Side-chain edits at the interface of a minibinder and a UPF0102 protein

The target is UPF0102 protein H0V37_12495 from the Terrabacteria group, possibly just one domain of it: MATARPSTDFGRHGEDLARTFLESLGYGFIARNWHCRAGEIDLIMRDGTEIVFVEVKTRHGERAGRAEDAVSRSKSRKLLAAGEWYIMKHPENHDVIWRCDLVAITVSPGRRPDIAHFVNAIVTG

The starting design is a 76-residue minibinder: MPTPEEVLARLAALGADVDEVRRRMAIPLEGTEEELEDQFDKNLEIADKASDQQFRLLWKYMRALMKERDEARAAQ

Predicted starting complex, target first:
Amino acid sequence: MATARPSTDFGRHGEDLARTFLESLGYGFIARNWHCRAGEIDLIMRDGTEIVFVEVKTRHGERAGRAEDAVSRSKSRKLLAAGEWYIMKHPENHDVIWRCDLVAITVSPGRRPDIAHFVNAIVTG
Amino acid sequence: MPTPEEVLARLAALGADVDEVRRRMAIPLEGTEEELEDQFDKNLEIADKASDQQFRLLWKYMRALMKERDEARAAQ
């Protein structure tokens, strides 16, 4: 029987919101919580012919405006490396165009979530 | 997709020791999944220490090698 704890489900709720948001834009779902030795990828989506690796940042509304500031250089490198490994393990995708997006979600009690989507926002340098 | 040699030329332009990159980041043609993952770990260590300009090129190099490996295996 699945048991969900409110504090540990906060990030999963954010990932579900991000997926639903991206699907509403016409993106196709590929995978979630994909893991390799380099790190993990929150969501893998398809935007037409492109594969999109998505970092999801969820925070409470009292800290609005800070979600995109939380992606460090180290985290960015881990996501990009995990993305490269995903592509290498799926040979049909070796020539595919791919990118890494950020979806920043602010959740406030009694309010609709605020979702901001930053296309191709996670790069090195 | 650039070839491995094209990526190495770009790395050389950034000051990389391309003979060392070629040697250390080699991908076995007939390696098992576990052997490929072990090489991936070594490449992570090298890439983690690289400059930001070299980081993406090192991964492009690895991807170009994997493409050539997969094509070679498919051609039998």
């Amino acid at each position: 029987m699945a048991t969900a704890r409110p504090s540990t489900d906060f990030g999963r709720h954010g990932e579900d919101l991000a997926r639903t948001f991206l699907e509403s834009l016409g993106y196709g779902f590929i995978a979630r919580n994909w893991h390799c030795r380099a790190g993990e990828i929150d969501l893998i989506m398809r935007d037409g012919t492109e594969i999109v690796f998505v970092e999801v940042k969820t925070r409470h509304g009292e800290r609005a405006g800070r979600a995109e500031d939380a992606v460090s250089r180290s985290k960015s490198r881990k996501l990009l490396a995990a993305g490269e490994w995903y592509i290498m393990k799926h040979p049909e995708n070796h020539d595919v165009i791919w990118r890494c997006d950020l979806v920043a979600i602010t959740v406030s009690p009694g309010r609709r979530p605020d979702i901001a989507h930053f296309v191709n926002a996670i790069v090195t340098g | 997709m650039p070839t491995p040699e094209e990526v190495l030329a770009r790395l050389a332009a950034l000051g990389a020791d391309v003979d060392e990159v070629r040697r250390r980041m080699a991908i076995p043609l007939e390696g098992t999944e576990e052997e490929l993952e072990d090489q991936f770990d070594k490449n992570l260590e090298i890439a983690d220490k690289a400059s930001d300009q070299q980081f993406r090129l090192l991964w492009k190099y690895m991807r170009a090698l994997m493409k050539e490996r997969d094509e070679a295996r498919a051609a039998q």

The site centers on a helical stretch of the target, where Leu80, Ala81, Trp85 and Met88 offer nonpolar surface among the charged Arg73, Arg77, Glu84 and Lys89. Target loops add Arg37, Ala38 and the tail from Val123 to Gly125. The binder meets this surface with helices 3 and 4 and the loop between them.

All structures and binding effects described here are predicted by computation, not measured. Each step edits the current lead, meaning the best design so far, and is compared with it.

The first step is Asp41Glu + Ala50Lys. Binder Asp41, in helix 3, rests against target Arg37, while Ala50, in the binder's loop, hydrogen-bonds through its backbone to target Arg77. Predicted affinity rises, and both edits are kept. Glu41 forms a salt bridge with target Arg37 and reaches Trp85, while Lys50 preserves the backbone bond. The longer reach of glutamate is a plausible cause, though the two edits are not tested separately.

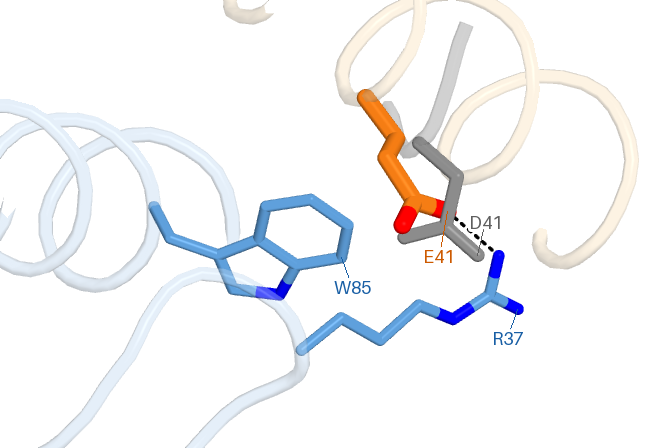
Asp41Glu beside target Arg37 and Trp85, with the old side chain gray, the new one orange and target residues blue. Each close-up shows one of several predicted models, with close polar atoms joined by dashes; the text counts only contacts that most of the models share.

Next comes Glu37Trp + Trp59Asn. Binder Glu37, in helix 3, pairs with target Arg37 and Lys89 and leans on Trp85. Binder Trp59, in helix 4, hydrogen-bonds to target Glu84 and touches Trp98. By the model, this variant is less likely to bind. The binder shifts, with Trp37 lying against target Arg37, Ala38 and Trp85 and Asn59 hardly reaching the surface. Lost charge pairing, lost nonpolar bulk or both could be responsible.

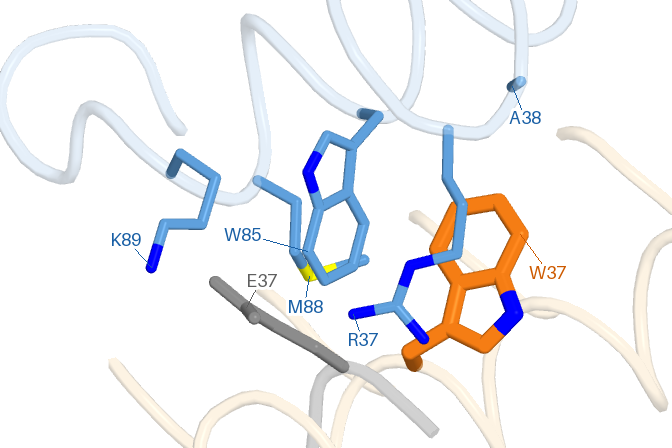
Glu37Trp among target Arg37, Ala38, Trp85 and Lys89.

Asp52Glu + Arg56Lys alters helix 4 without changing its charge. Binder Asp52 forms salt bridges with target Arg73 and Arg77, and binder Arg56 hydrogen-bonds to the backbone of target Thr124 and Gly125. Predicted affinity falls sharply. Glu52 keeps the salt bridges, and Lys56 still touches the target's tail but no longer bonds to it. Glutamate may be too long for this spot, although the contacts do not explain so large a drop.

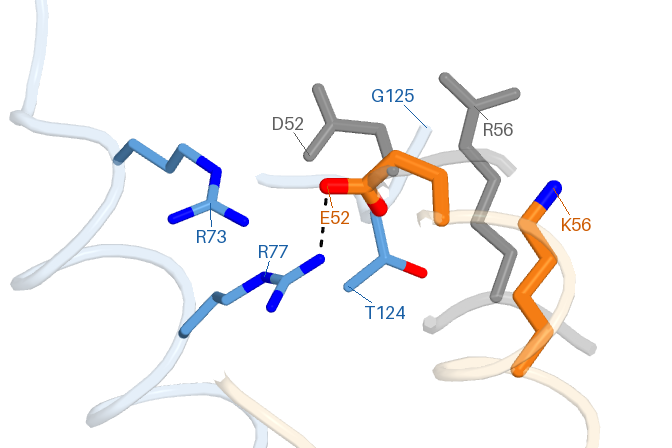
Asp52Glu + Arg56Lys with target Arg73, Arg77, Thr124 and Gly125.

Glu41Met + Trp59Ile replaces the binder glutamate that pairs with target Arg37 and the tryptophan that lies against target Glu84 and Trp98. The model rates the result more likely to bind, and it becomes the current lead. Met41 lies along target Arg37 and Ala38, while Ile59 meets target Ala81 and Glu84. Binder Glu37 trades its salt bridges for a hydrogen bond to the backbone of target Arg37. A better nonpolar fit at either edited position may outweigh the lost polar contacts.

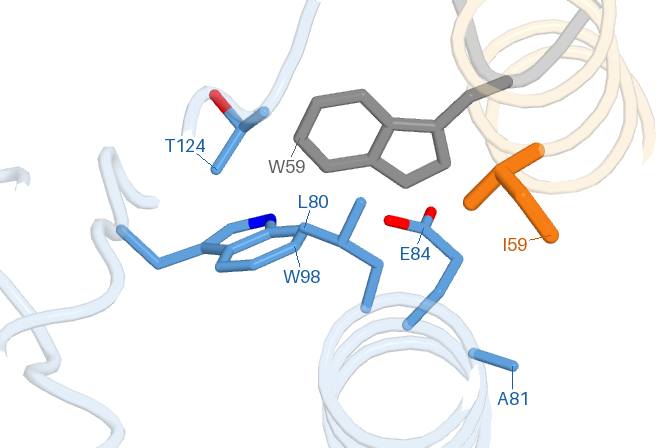
Trp59Ile near target Leu80, Ala81, Glu84 and Trp98.

The following step is Asp38Trp + Asp70Trp. Binder Asp38, in helix 3, makes a salt bridge with target Arg37, and binder Asp70, late in helix 4, hydrogen-bonds to target His94. Binding becomes far less likely in the model. The binder cannot be placed reliably, so its new contacts are unknown. Large rings may be poor substitutes for small acids with polar partners.

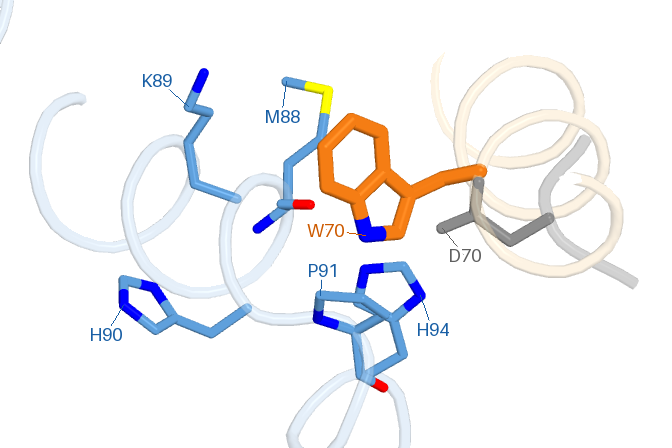
Asp70Trp with target Met88, Lys89, Pro91 and His94.

Asp48Tyr + Phe55Tyr edits two binder residues around target Arg77. Asp48, in helix 3, holds it by a salt bridge and a backbone hydrogen bond, while Phe55, in helix 4, presses against it and target Leu80. There is a large fall in predicted affinity. The binder moves, Tyr48 only grazes the target, and Tyr55 hydrogen-bonds to target Glu84. Binder Lys50 also loses its bond to target Arg77, suggesting that the arrangement around this arginine has come apart.

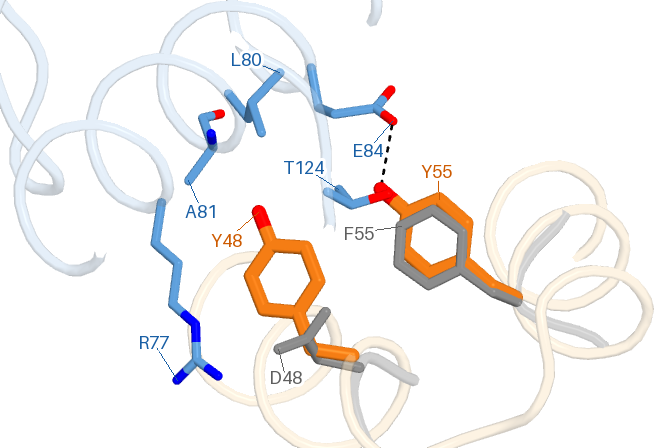
Asp48Tyr + Phe55Tyr near target Arg77, Leu80 and Glu84, with the old binder laid onto the new pose.

In Glu33Arg + Leu44Phe, both edits lie in helix 3. Binder Glu33 pairs with target Lys89, and binder Leu44 sits against target Ala38 and Ala81. The variant is much less likely to bind, by the model. Arg33 puts a positive charge beside target Lys89, while Phe44 contacts target Arg77 and Ala81. Repulsion is a likely contributor, but the bulkier ring may share the blame.

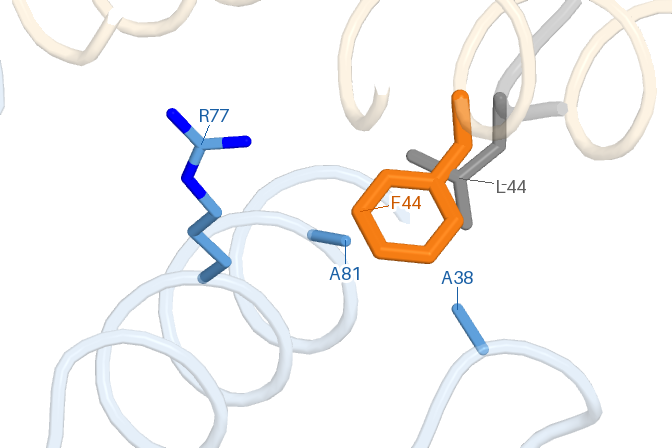
Leu44Phe beside target Ala38, Arg77 and Ala81.

Lys60Phe changes a helix 4 residue that just brushes target Gly125. Predicted affinity holds about level, and the current lead stays. Phe60 finds no lasting partner on the target, which probably explains why the added nonpolar surface brings nothing.

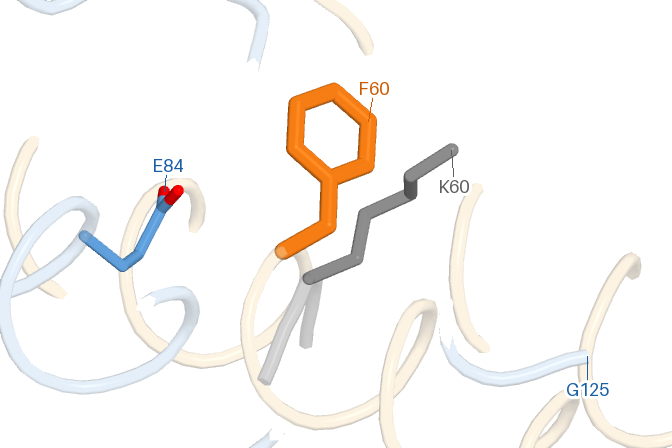
Lys60Phe with target Glu84 and Gly125.

Glu37Asp shortens the binder acid that bonds to the backbone of target Arg37 and rests on Trp85. The model finds binding about as likely as before, so the edit is not kept. Asp37 still touches target Trp85 but exchanges the backbone bond for a salt bridge with Lys89. The two arrangements appear to be of similar value.

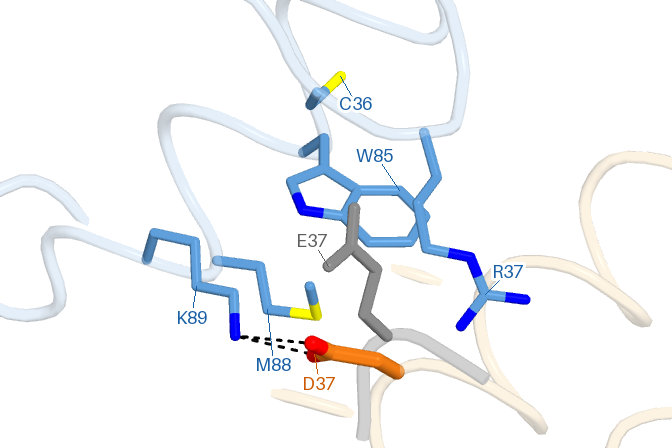
Glu37Asp among target Arg37, Trp85 and Lys89.

The next step is Met41Trp + Ser51Glu. Binder Met41 covers target Arg37 and Ala38, and Ser51, in the binder's loop, makes a backbone hydrogen bond to target Arg77. Predicted affinity falls. Trp41 extends its contact to target Cys36, but Glu51 only skims target Arg73 and Arg77, and binder Glu37 loses its bond to the target backbone. The extra packing seemingly fails to repay the disturbed hydrogen bonds.

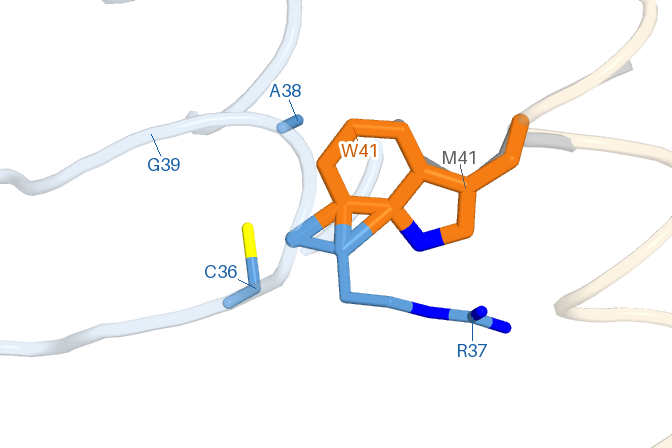
Met41Trp beside target Cys36, Arg37 and Ala38.

Ile59Leu moves the branch point of the binder side chain facing target Ala81 and Glu84. Predicted affinity rises, making this the current lead. Leu59 retains those neighbors and also reaches target Leu80. Because the edit stands alone, the gain belongs to this position. Leucine probably fits the patch more closely, and it generally suits a helix better than isoleucine, which branches next to the backbone.

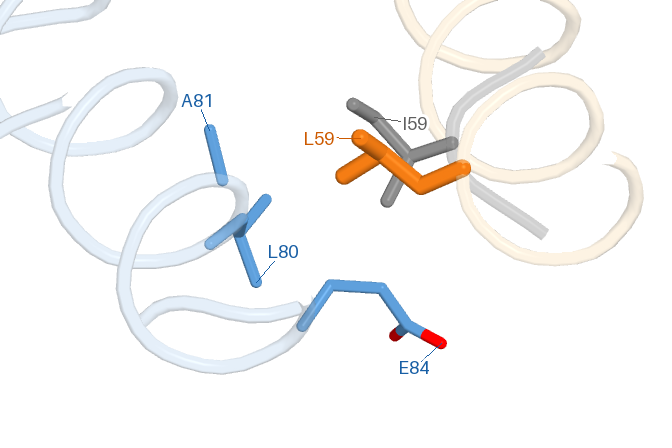
Ile59Leu against target Leu80, Ala81 and Glu84.

With Asp52Asn + Arg56Gly, the edits fall on the binder acid paired with target Arg73 and Arg77 and the binder arginine now bonded to the backbone of target Val123. Predicted affinity is essentially unchanged, and neither edit is carried forward. Asn52 hydrogen-bonds to the same target arginines, while Gly56 scarcely meets target Thr124. This suggests that binder Arg56 is dispensable and that, given the earlier glutamate variant, length may matter more than charge at position 52.

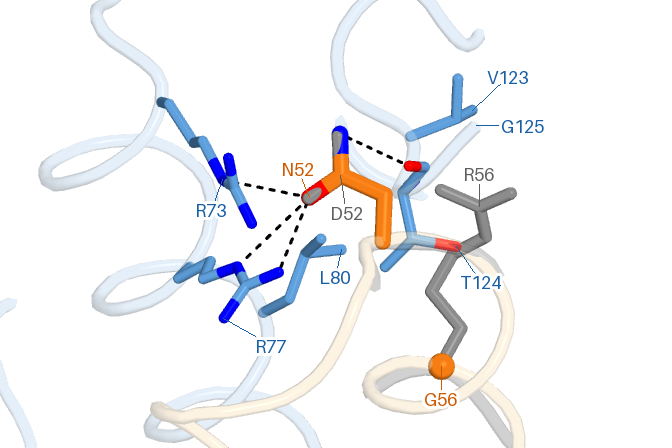
Asp52Asn + Arg56Gly with target Arg73, Arg77, Val123 and Thr124.

Asp48Leu replaces the binder aspartate that holds target Arg77 by a salt bridge and a backbone hydrogen bond. By the model, the variant is far less likely to bind. No dependable placement of the binder emerges, so there are no new contacts to read. Leucine has a similar branched shape but no charge, which points to the carboxylate as the important feature.

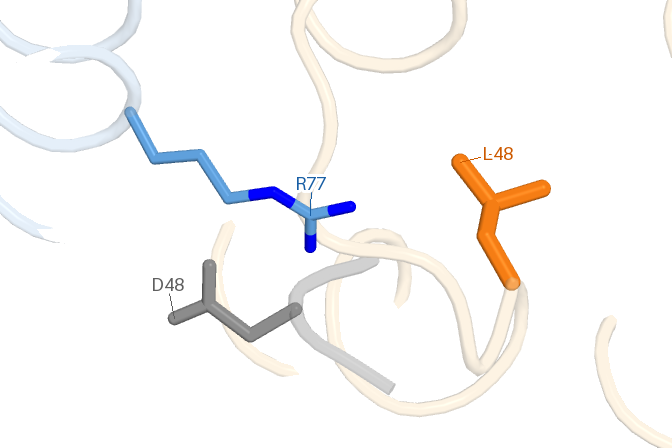
Asp48Leu near target Arg77, with the variant laid onto the earlier design's pose.

Asp48Gly + Phe55Arg edits that same aspartate along with the binder ring resting on target Arg77 and Leu80. Predicted affinity drops steeply. Gly48 has no stable contact, Arg55 merely brushes the target's tail, and binder Lys50 and Ser51 let go of target Arg77. Removing an acid and adding a positive charge probably makes this region inhospitable to the target's arginine, and glycine may also loosen the helix.

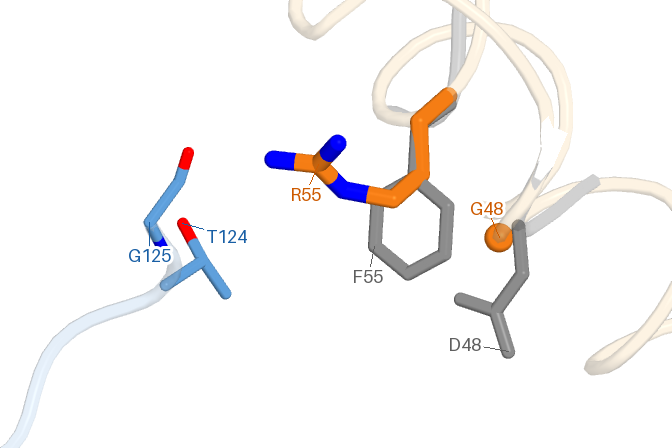
Asp48Gly + Phe55Arg with target Thr124 and Gly125, the old binder laid onto the new pose.

Glu37Asp is now applied to the lead carrying Leu59, where binder Glu37 still touches target Trp85 and bonds to the backbone of target Arg37. The model shows no clear change in the likelihood of binding, and glutamate stays. Asp37 again pairs with target Lys89 while resting on Trp85, supporting the idea that either acid serves here.

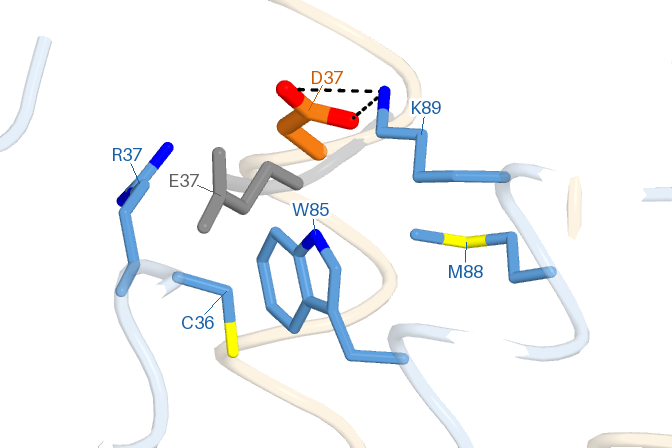
Glu37Asp with target Cys36, Arg37, Trp85 and Lys89.

Glu33Lys + Asp70Leu changes the binder's salt-bridge partner for target Lys89 and its hydrogen-bond partner for target His94. Predicted affinity falls a long way. Lys33 makes only glancing contact with target Lys89, and Leu70 settles on no target residue. Both positions have now appeared in two large predicted losses, consistent with a need for their acids, though neither is edited alone.

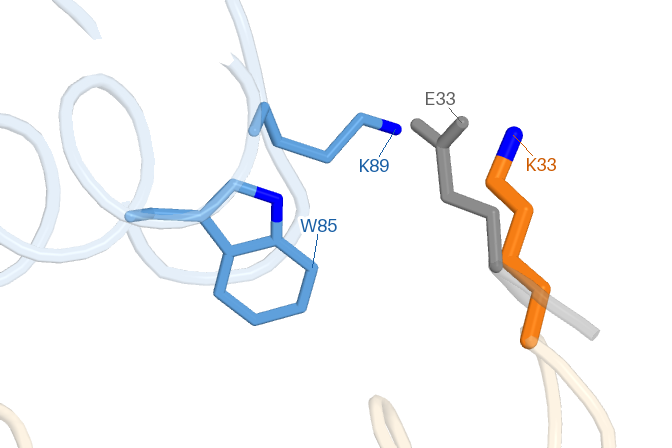
Glu33Lys near target Trp85 and Lys89.

Another step combines Glu37Leu + Phe55Gln. Binder Glu37 bonds to the backbone of target Arg37, and binder Phe55 lies over target Arg77 and Leu80. The model makes this design much less likely to bind. Leu37 touches target Arg37 and Trp85 without the hydrogen bond, and Gln55 has no lasting contact. Binder Asp48, Lys50 and Ser51 all lose their backbone bonds to target Arg77. The phenyl ring may help hold that arginine in place, although the edit at position 37 could also contribute.

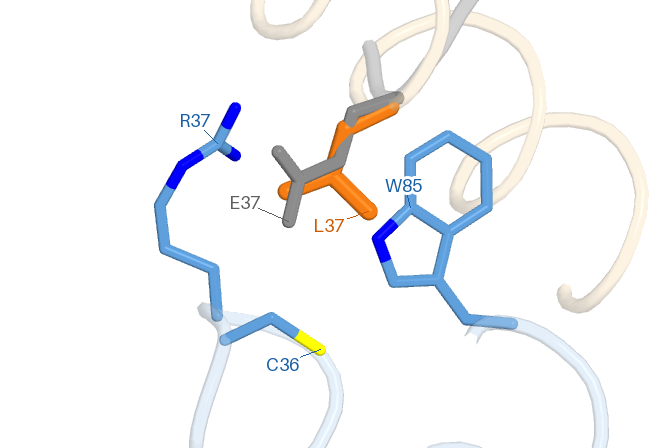
Glu37Leu beside target Cys36, Arg37 and Trp85.

Val21Leu enlarges a residue in binder helix 2 that has no persistent contact with the target. Predicted affinity stays about the same, and the edit is set aside. Leu21 also remains off the interface, the likely reason it matters so little.

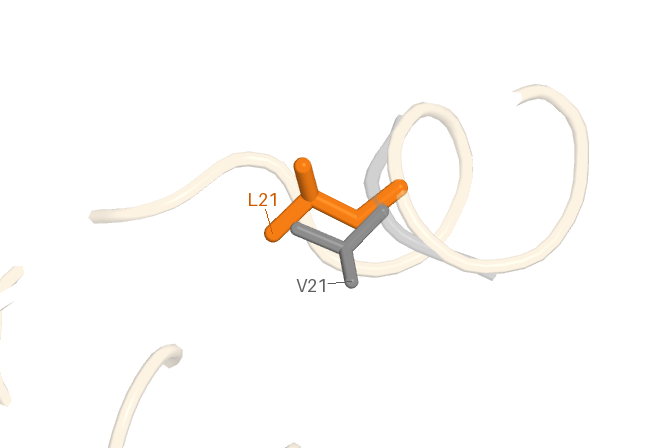
Val21Leu, with no target residue close enough to draw.

Gly31Ala adds a methyl group to a binder loop residue with no regular target partner. The variant is about as likely to bind as the current lead, by the model, and does not replace it. Ala31 gains no steady contact, and the loop appears to tolerate either residue.

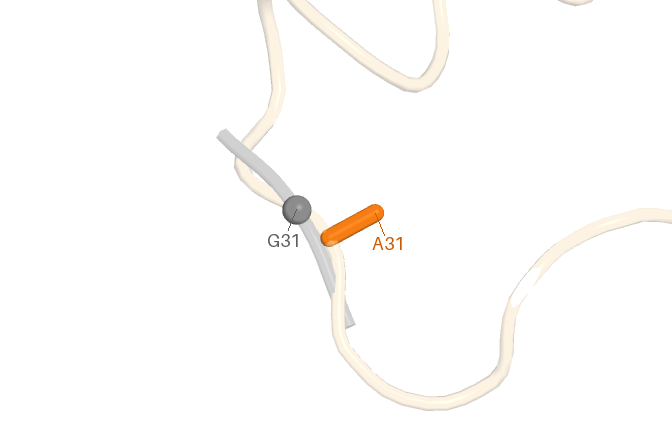
Gly31Ala, with no target residue within drawing range.

The best design overall is the lead reached with Ile59Leu: MPTPEEVLARLAALGADVDEVRRRMAIPLEGTEEELEDQFMKNLEIADKKSDQQFRLLLKYMRALMKERDEARAAQ

It differs from the start by Asp41Met + Ala50Lys + Trp59Leu. Its predicted affinity is far higher, and its interface is modelled with confidence.

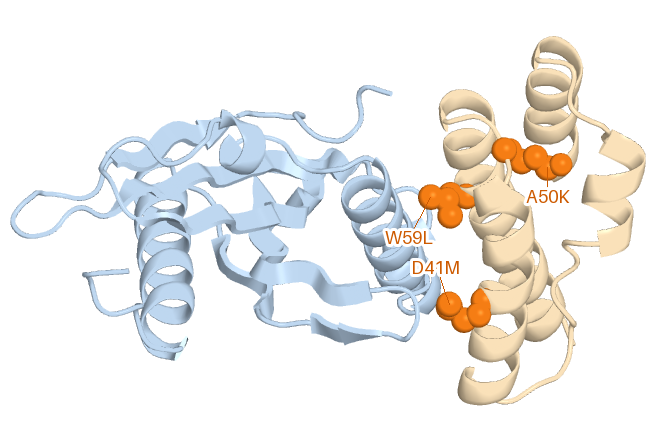
The whole final complex, with the target pale blue, the binder pale orange and side chains that differ from the start as orange spheres.

The predictions favor a binder that surrounds target Arg77. On the binder, that means aspartate at 48, a loop whose backbone at 50 and 51 can hydrogen-bond to the arginine, a short polar residue such as aspartate or asparagine at 52, and phenylalanine at 55. The evidence is most direct for Asp48, since the others change only in pairs.

They also favor medium-sized nonpolar side chains: leucine at binder position 59 against target Leu80 and Ala81 and, less certainly, methionine at 41 and leucine at 44 near target Ala38. Binder Phe40, Met62 and Met66 cover target Met88, and binder Arg63 pairs with target Glu84, but these are never varied. Around this core, the favored designs keep acids at binder positions 33, 37, 38 and 70, facing target Lys89, Arg37 and His94.

By the model, the things to avoid are a positive charge facing target Lys89, large aromatic rings in place of the interface acids, and any edit that loosens the hold on target Arg77. Edits at binder positions with little or no target contact, such as 21, 31 and 60, leave predicted affinity about where it was.